Shaping an antibody against an HPF/RaiA family protein

Our target is a ribosome-associated protein of the HPF/RaiA family from Nonlabens, and the sequence we use may cover just one domain of it. The site we will look at spans several beta strands, a short connecting loop, and the end of a helix with the tail that follows it.

The target sequence is: MVHFNYSHLTRSKKLEDFIESSLATIITNDVPVSSVYCFLSRAFDHRDRLKSTLKMQVRLESSDSFVLEKSAGNFKSAYKQMAEELQYMFKKSDPDQALASA

The binder is an antibody Fv, and it starts as: VH: EVQLVESGGGLVQPGRSLRLSCTASGFTFSDYSMSWVRQAPGKGLEWVAEILLFVGFLHTEYAESVKGRFTISRDDSKSIVYLQMNSLRTEDTALYYCTRLELVPLSSLGRFLNVMDVWGKGTTVTVSS VL: DIQMTQSPSSVSASVGDRVTITCRASQSIGRYLNWYQQKPGKAPKLLIYATSTLQSGVPSRFSGSGSGTDFTLTISSLQPEDFASYFCQQYYKGPWTFGGGTKVEME

Here is the predicted structure of the unmutated complex.
């Protein structure tokens, strides 16, 4: 289940469908994901440019989670940057491999 | 000093209600998830409920034995977490601990987990006719 | 639910002894295991998380090991303040369950 929260923004079903479809290809049956939470906001950066920020928390059935944040000129671009990191993290989510490397 | 102080315990008859409070001090309460754990006389520890801070959401979860009867909630302005206990049963008799959940890093890849790093002294609930 | 079984239920030991406590999970939990210390009349205190990572302020004589279903807490040289009960806890899958405890007491 993926949950979306928009901070003073209009919901975009097209964006939600894009993110959900992409997550379905990234999340494997080997890593039991409980839920995904997305927080979408826009704000001006320190150079007065409007940035779209996607913050995501991926909750596993275990007590651990991934928390990621990406900003770009639009949410689709922010998500694409995030997707690359998510693919890497899910490859490293094997509990024995991840804990052994720490 | 980081402290959690539970209150509101007591002796009640089966079927009645109690509300436990846990007052937090010495840290920024609104930044932390919280939980309740109980310990029945002469027995081990049992997780009861948690209220987790998710990105843009609060998430509550309950042990099956208390689901539908107990409600965890929080008031960040007062730095208090509550456990509302309805329809109490004799098997709910225990010392109830409030715990703080601290996010600790699990790996360099931005994975975190919640651990019960601070516990209160507990408040005793006795359910007896 | 994942059952956590500790052994032994108690151990008698002297200062300076090496003490080993085991914890077994009813299914694989990876390395998602915590250890707690509880002294009489006191709340539990977190010692170790993620099987082997010592919580800040915990002496190096404490160590944890294991993976999958079998886990061990070791006190390399028992000190007077180490007489207490010790509990394991899995946090792989809810509900978060605890072992029954091991009491370490003076011989």
């Amino acid at each position: 289940m993926v949950h979306f929260n928009y901070s003073h923004l209009t919901r975009s079903k097209k964006l939600e469908d894009f993110i959900e479809s992409s997550l379905a290809t990234i999340i494997t049956n080997d890593v039991p994901v409980s839920s995904v939470y997305c927080f979408l906001s826009r704000a001006f950066d320190h150079r007065d440019r409007l940035k779209s920020t996607l913050k995501m928390q991926v909750r596993l059935e275990s007590s651990d989670s991934f928390v990621l944040e990406k900003s770009a000129g639009n949410f689709k671009s922010a998500y694409k940057q995030m997707a690359e990191e998510l693919q890497y993290m899910f490859k490293k989510s094997d509990p024995d491999q991840a804990l052994a490397s720490a | 000093e980081v402290q959690l102080v539970e209150s509101g315990g007591g002796l009640v008859q089966p079927g009645r209600s109690l509300r436990l409070s846990c007052t937090a001090s010495g840290f920024t309460f609104s930044d932390y998830s919280m939980s309740w754990v109980r310990q029945a006389p002469g027995k081990g520890l049992e997780w009861v409920a948690e209220i987790l801070l998710f990105v843009g959401f609060l998430h509550t979860e309950y042990a099956e034995s208390v689901k539908g009867r107990f409600t965890i909630s929080r008031d960040d302005s007062k730095s208090i977490v509550y456990l509302q206990m309805n329809s109490l049963r004799t098997e709910d008799t225990a010392l109830y601990y409030c715990t703080r959940l601290e996010l600790v890093p699990l790996s360099s890849l931005g994975r975190f987990l919640n651990v019960m790093d601070v516990w209160g002294k507990g408040t005793t609930v006795t359910v007896s006719s | 639910d994942i059952q956590m079984t500790q052994s032994p239920s108690s151990v008698s030991a002297s200062v300076g002894d090496r003490v080993t406590i085991t914890c077994r999970a009813s299914q694989s939990i990876g390395r998602y295991l915590n250890w707690y210390q509880q002294k009489p009349g006191k709340a539990p205190k977190l010692l170790i998380y993620a099987t082997s990572t010592l919580q800040s302020g915990v002496p190096s004589r404490f160590s944890g090991s294991g993976s999958g279903t079998d886990f061990t807490l070791t006190i390399s040289s028992l000190q007077p303040e180490d007489f207490a009960s010790y509990f394991c806890q899995q946090y792989y899958k809810g509900p978060w369950t605890f072992g029954g405890g091991t009491k370490v007491e003076m011989e």

Binder residues carry the label VH or VL, and unlabelled residues belong to the target. Numbering runs sequentially along each chain and follows no antibody scheme. On the target, the strands carry Y37, Q57, R59 and D64 through V67, the short loop holds S62 and S63, the helix carries Y88 and K92, and the tail includes the acidic D94 and D96.

All structures and binding changes here are computed predictions, not laboratory observations. Each step modifies the best design so far, which we call the parent, and is judged against it.

We begin with VL K93N in CDR-L3, which trades a long, positive side chain for a short, neutral amide. The starting design cannot be placed reliably on the target, so we cannot say what the lysine touches. The variant ranks worse and is dropped. Its placement is also uncertain, which leaves us without a structural explanation.

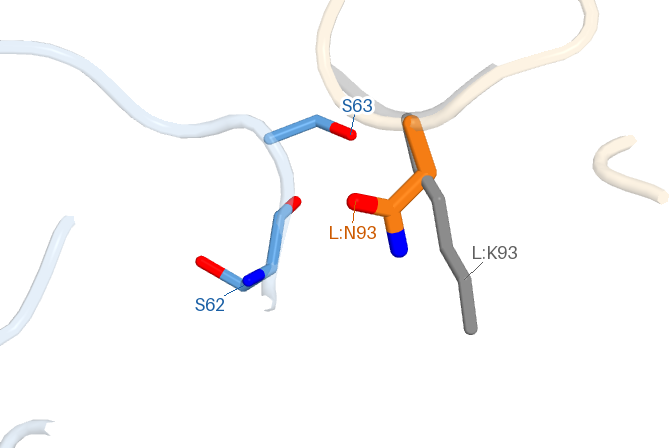
VL K93N is shown near S62 and S63, with the old binder laid onto the new pose, the old side chain gray, the new one orange and target residues blue. Throughout, dashed lines are the polar contacts of just the one model drawn; the text follows the consensus of the predictions, so the two can differ.

Next, VH G56A adds a methyl group to a CDR-H2 glycine whose contacts are unknown. This comes out behind in the prediction, and the glycine stays. Alanine restricts the shapes a backbone can take, but without a dependable model of the complex, that is only a possible cause.

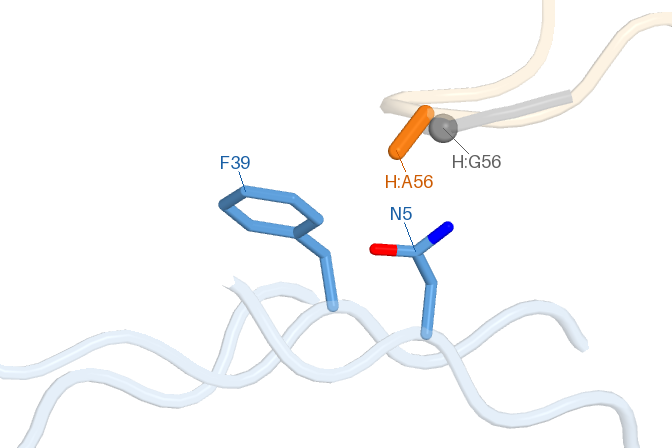
VH G56A appears with the target's N5 and F39.

In the same loop, VH L52Y puts a larger, aromatic side chain in place of a leucine with no assignable partners. It scores below the parent, so we keep the leucine. The binding geometry remains unresolved and offers no reason.

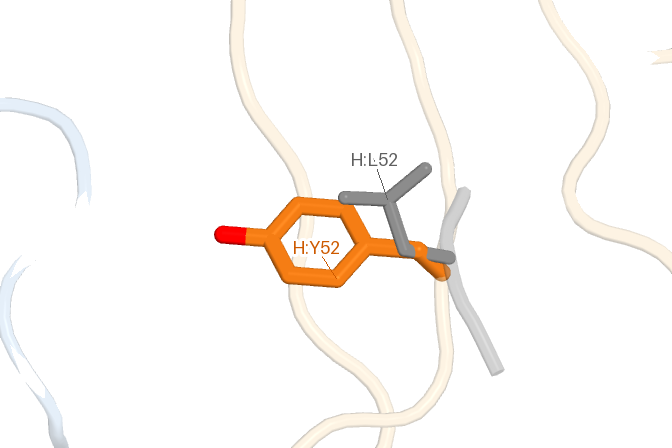
VH L52Y is shown with the old binder laid onto the new pose and no target residue close enough to draw.

Moving to CDR-H3, VH R111F exchanges a positive charge for a hydrophobic ring. Again, we do not know what the old residue touches. The design ranks worse and is set aside. Losing a charge could matter near an acidic surface, but there are no trustworthy contacts to confirm it.

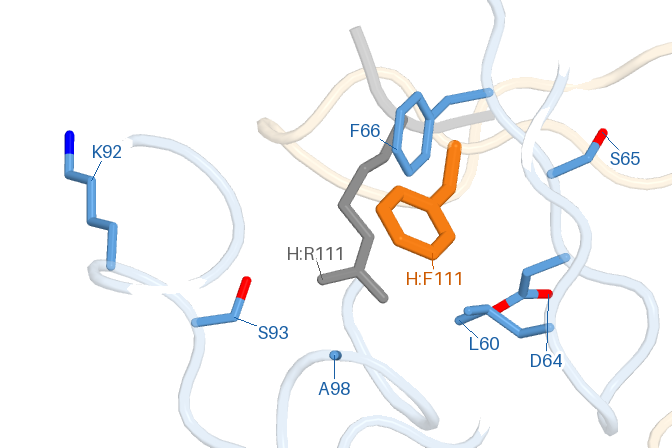
VH R111F is drawn among L60, D64, S65, F66, K92, S93 and A98.

Two positions along, VH L113R replaces a leucine, also without known contacts, with a positively charged arginine. This comes out far ahead in the prediction and becomes the parent. The complex now has a well-defined pose, in which VH R113 lies against D64 and forms salt bridges with D64 and D96. Pairing a long, positive side chain with this acidic patch probably anchors the antibody.

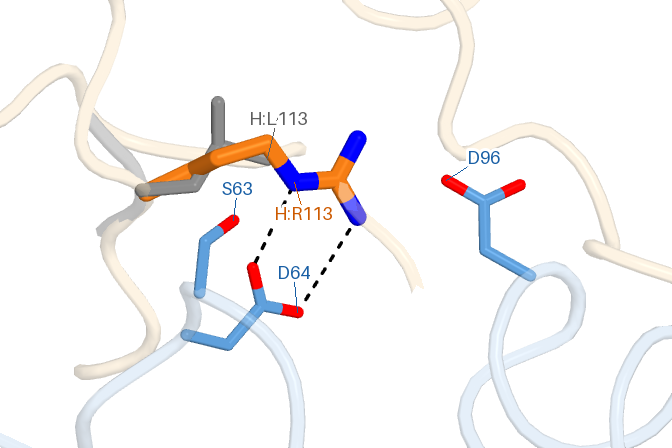
VH L113R is shown with S63, D64 and D96.

Now we take two CDR-H2 changes together, VH L52D and VH G56Q. In the parent, the leucine just grazes R59, and the glycine is in faint contact with N5. The pair scores far below the parent and is discarded. The model can no longer place the antibody with confidence. Aspartate may be costly to draw out of water, or glutamine may crowd a tight spot, but this step cannot separate the two.

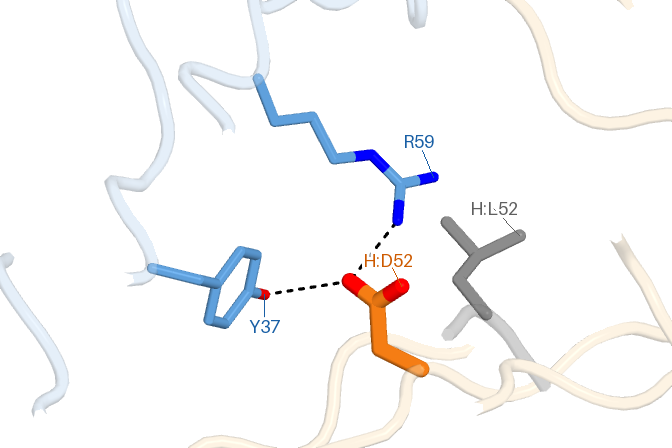
VH L52D is shown with Y37 and R59.

VL Y32F removes just a hydroxyl group from CDR-L1. The tyrosine rests against S62, D64 and D96, and it hydrogen bonds to D64 and Q97. The change is expected to reduce affinity greatly, so tyrosine stays. With phenylalanine, the defined pose disappears. Since the ring is still there, we can infer that the hydroxyl's hydrogen bonds are important on this polar surface.

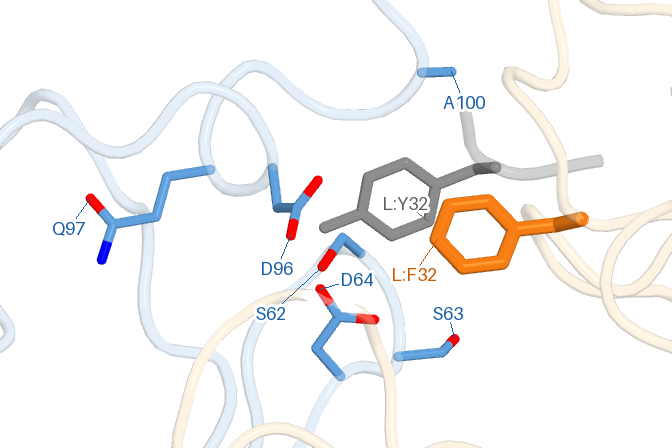
VL Y32F appears with S62, S63, D64, D96, Q97 and A100.

Back in CDR-H3, VH L109P alters a leucine that only brushes M89 and K92 on the helix. The variant ranks better, and we carry it forward. Proline makes the same faint contacts, while elsewhere VH L52 settles against R59 and VL Y32 against Q97. Because proline restricts the backbone, the benefit may come from holding the loop in a suitable shape.

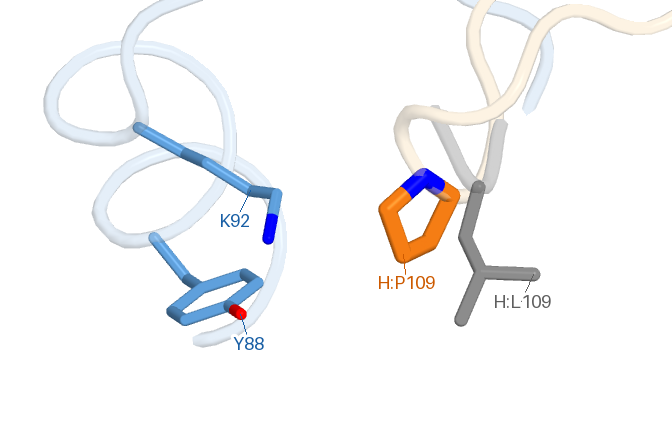
VH L109P is drawn beside Y88 and K92.

With VL Y32R, we bring a positive charge to the acidic patch. The parent's tyrosine contacts S62, D64, D96 and Q97, with a hydrogen bond to D64. Arginine comes out behind in the prediction and is not kept. It does form salt bridges with D64 and D94, but the ring's packing is gone. VH H59 also loses its packing with Y37, VH R113 its packing with D64, and VH N114 its backbone hydrogen bond with S63. Taken with the phenylalanine result, this suggests the position needs both ring and hydroxyl.

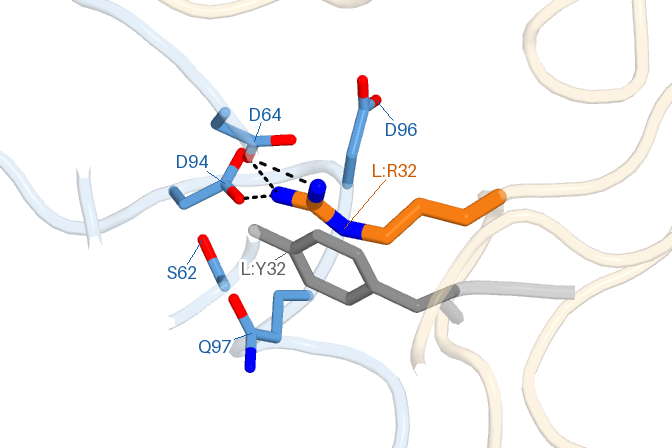
VL Y32R is shown with S62, D64, D94, D96 and Q97.

VH F112L shrinks a CDR-H3 residue that leans on V67 and shares a backbone hydrogen bond with S65. The design ranks about level with the parent, which stays in place. Leucine keeps both interactions, although VH H59 no longer lies against R59. Either side chain seems able to cover V67, and the backbone bond needs no ring.

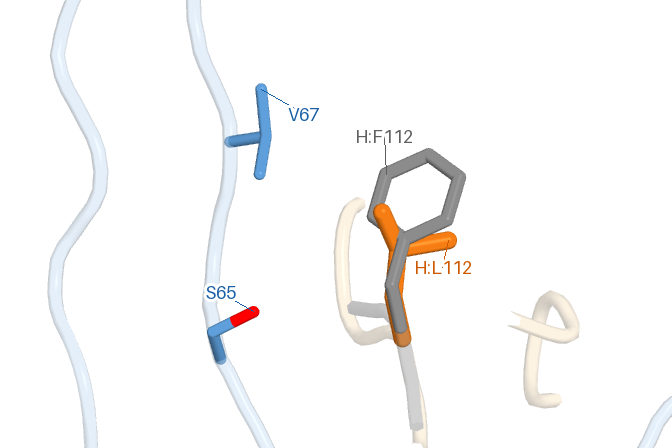
VH F112L appears next to S65 and V67.

The next step combines VH L52D with VL G30S in CDR-L1. The leucine sits against R59, and the glycine lightly touches D96, L99 and A100. Together the changes rank far worse, and neither is kept. The aspartate stays against R59 and adds a salt bridge, while the serine meets D96. However, VH R111 loses its contact with D94 and its hydrogen bond to Q97, and VH R113 loses its packing with D64. The disturbance to CDR-H3 plausibly outweighs the new salt bridge, though this step alone cannot tell us which change causes it.

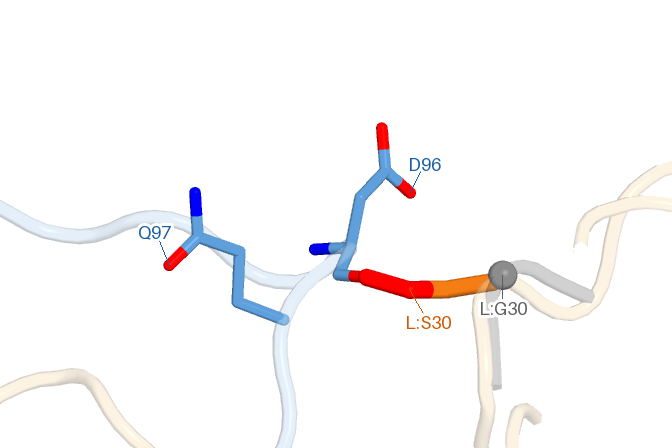
VL G30S is shown near D96 and Q97, with the old binder laid onto the new pose.

Another pair is VH F54L with VH F112L. In CDR-H2, VH F54 lies across Y37, K55, M56 and Q57, while VH F112 engages S65 and V67. This design scores above the parent, and both changes go forward. VH L112 preserves the old contacts, and VH L54 now touches Y37, Q57 and R59. Its neighbour VH V55 gains contact with M56 and Q57, including a hydrogen bond from its backbone to Q57. In exchange, VH L52 loses its packing with R59, VH F57 its packing with C38, and VH H59 its hydrogen bond to Y37. Since VH F112L alone made no clear difference, VH F54L is the likelier source of the gain, perhaps because a smaller side chain lets the loop sit closer to the strand.

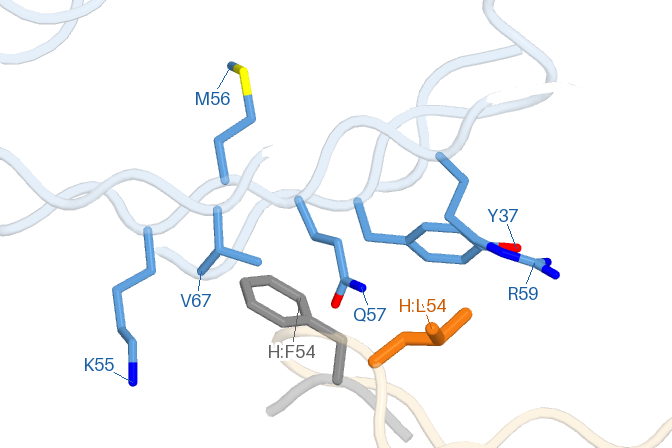
VH F54L is drawn with Y37, K55, M56, Q57, R59 and V67.

Now we take VL G30S by itself, where the glycine only just reaches D96. The prediction is roughly a tie, so the parent stands. Serine contacts D96 and hydrogen bonds to the backbone of D96 and A98, and VH R111 picks up L60. Those gains appear to be offset, as VH N114 loses its backbone bond with S63, VL R31 its packing with D96, and VL Y32 its packing with S62. This points toward VH L52D as the trouble in the earlier pairing, although the parent has changed since then.

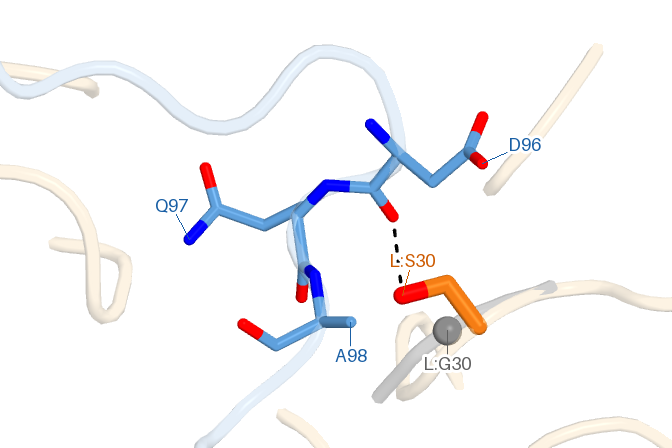
VL G30S appears with D96, Q97 and A98, with the old binder laid onto the new pose.

In CDR-L3, VL W96F puts a smaller ring in place of a tryptophan that rests on S63. It is expected to enhance affinity, and it joins the parent. Phenylalanine still touches S63, but the backbone pairing with that serine shifts from VH N114 and VL Y91 to VL Y92. VL Y92 also comes against S62, and VH S107 against L99. The smaller ring may give the target's short loop room to seat more comfortably.

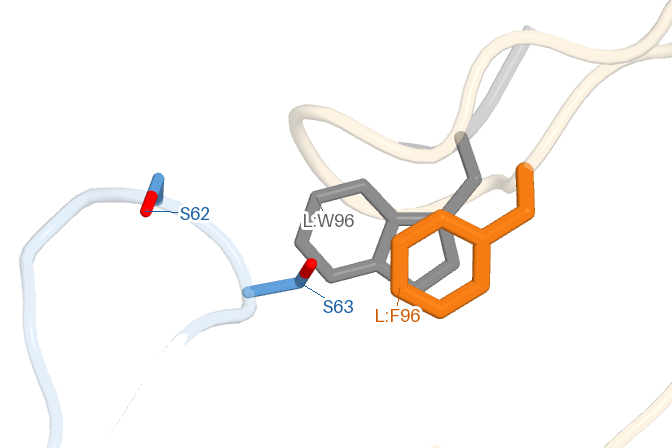
VL W96F is shown beside S62 and S63.

VH L112F restores the ring where leucine contacts V67 and bonds to the S65 backbone. It scores about the same as the parent, so leucine remains. Both interactions persist. VH G110 gains a backbone hydrogen bond with V67 and VH R111 reaches L60, while VH S107 loses L99. Once more, the position seems to accept either hydrophobic residue.

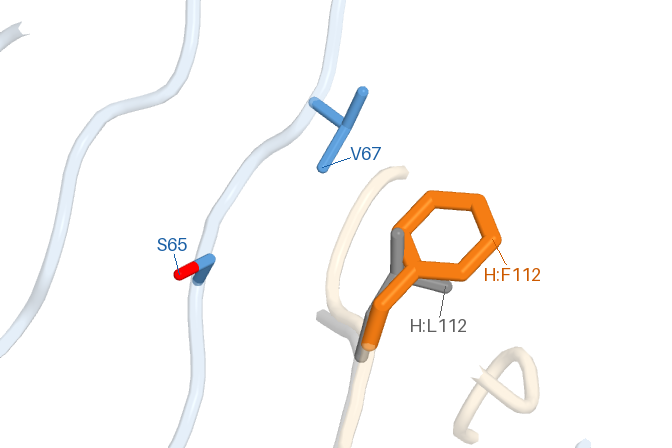
VH L112F is drawn with S65 and V67.

VL Y92Q places a flexible amide in CDR-L3, where tyrosine lies against S62 and pairs with the backbone of S63. The variant comes out about even in the prediction, and we keep the parent. Glutamine retains the backbone hydrogen bond but gives up the S62 contact, which suggests that the ring contributes little here.

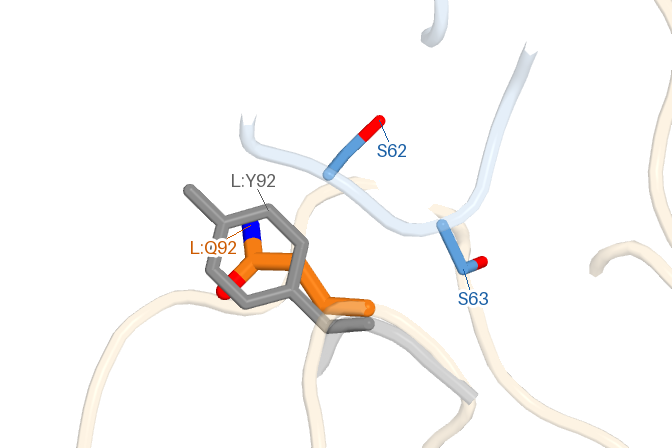
VL Y92Q appears with S62 and S63.

The best design overall is therefore the one carrying VH F54L, VH L109P, VH F112L, VH L113R and VL W96F. It ranks far better than the start, and its interface is modelled with confidence.

Its sequence is: VH: EVQLVESGGGLVQPGRSLRLSCTASGFTFSDYSMSWVRQAPGKGLEWVAEILLLVGFLHTEYAESVKGRFTISRDDSKSIVYLQMNSLRTEDTALYYCTRLELVPLSSPGRLRNVMDVWGKGTTVTVSS VL: DIQMTQSPSSVSASVGDRVTITCRASQSIGRYLNWYQQKPGKAPKLLIYATSTLQSGVPSRFSGSGSGTDFTLTISSLQPEDFASYFCQQYYKGPFTFGGGTKVEME

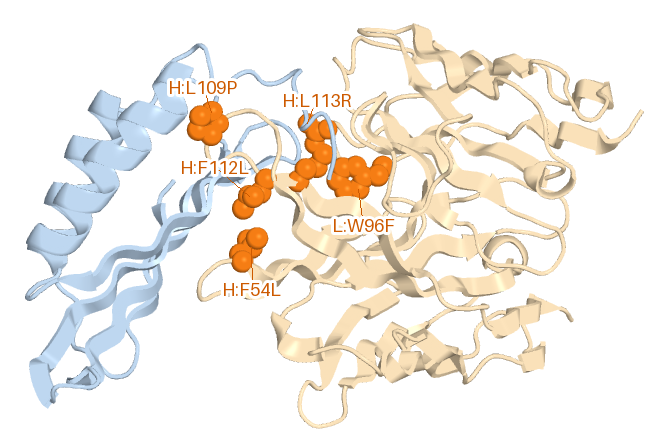
The whole final complex is shown with the target pale blue, the binder pale orange and the side chains that differ from the start as orange spheres.

So what does this target want from a binder? Above all, the predictions favor positive charge and hydrogen bonding around D64. In the final model, VH R111 and VH R113 both form salt bridges with it, and VL Y32 lies against S62 and D64 and hydrogen bonds to them. Arginine is preferred at both VH positions, and tyrosine at the VL position.

Around that core, the predictions favor hydrophobic side chains of moderate size: leucine at VH 54 against Y37, Q57 and R59, proline at VH 109 beside the helix, and phenylalanine over tryptophan at VL 96 against S63. VH V55 and VH F57 cover more of the strands, and VH P105 through VH S108 follow the tail, though none of these was varied. Where the backbone makes the hydrogen bond, there is more freedom, with leucine or phenylalanine accepted at VH 112 and tyrosine or glutamine at VL 92.

The predictions argue against phenylalanine or arginine at VL 32, and probably against aspartate at VH 52, which was only tried alongside other changes. With less structural support, they also favor keeping VH L52, VH G56 and VL K93. On this surface, a new salt bridge is not predicted to pay when it comes at the cost of the existing fit around D64.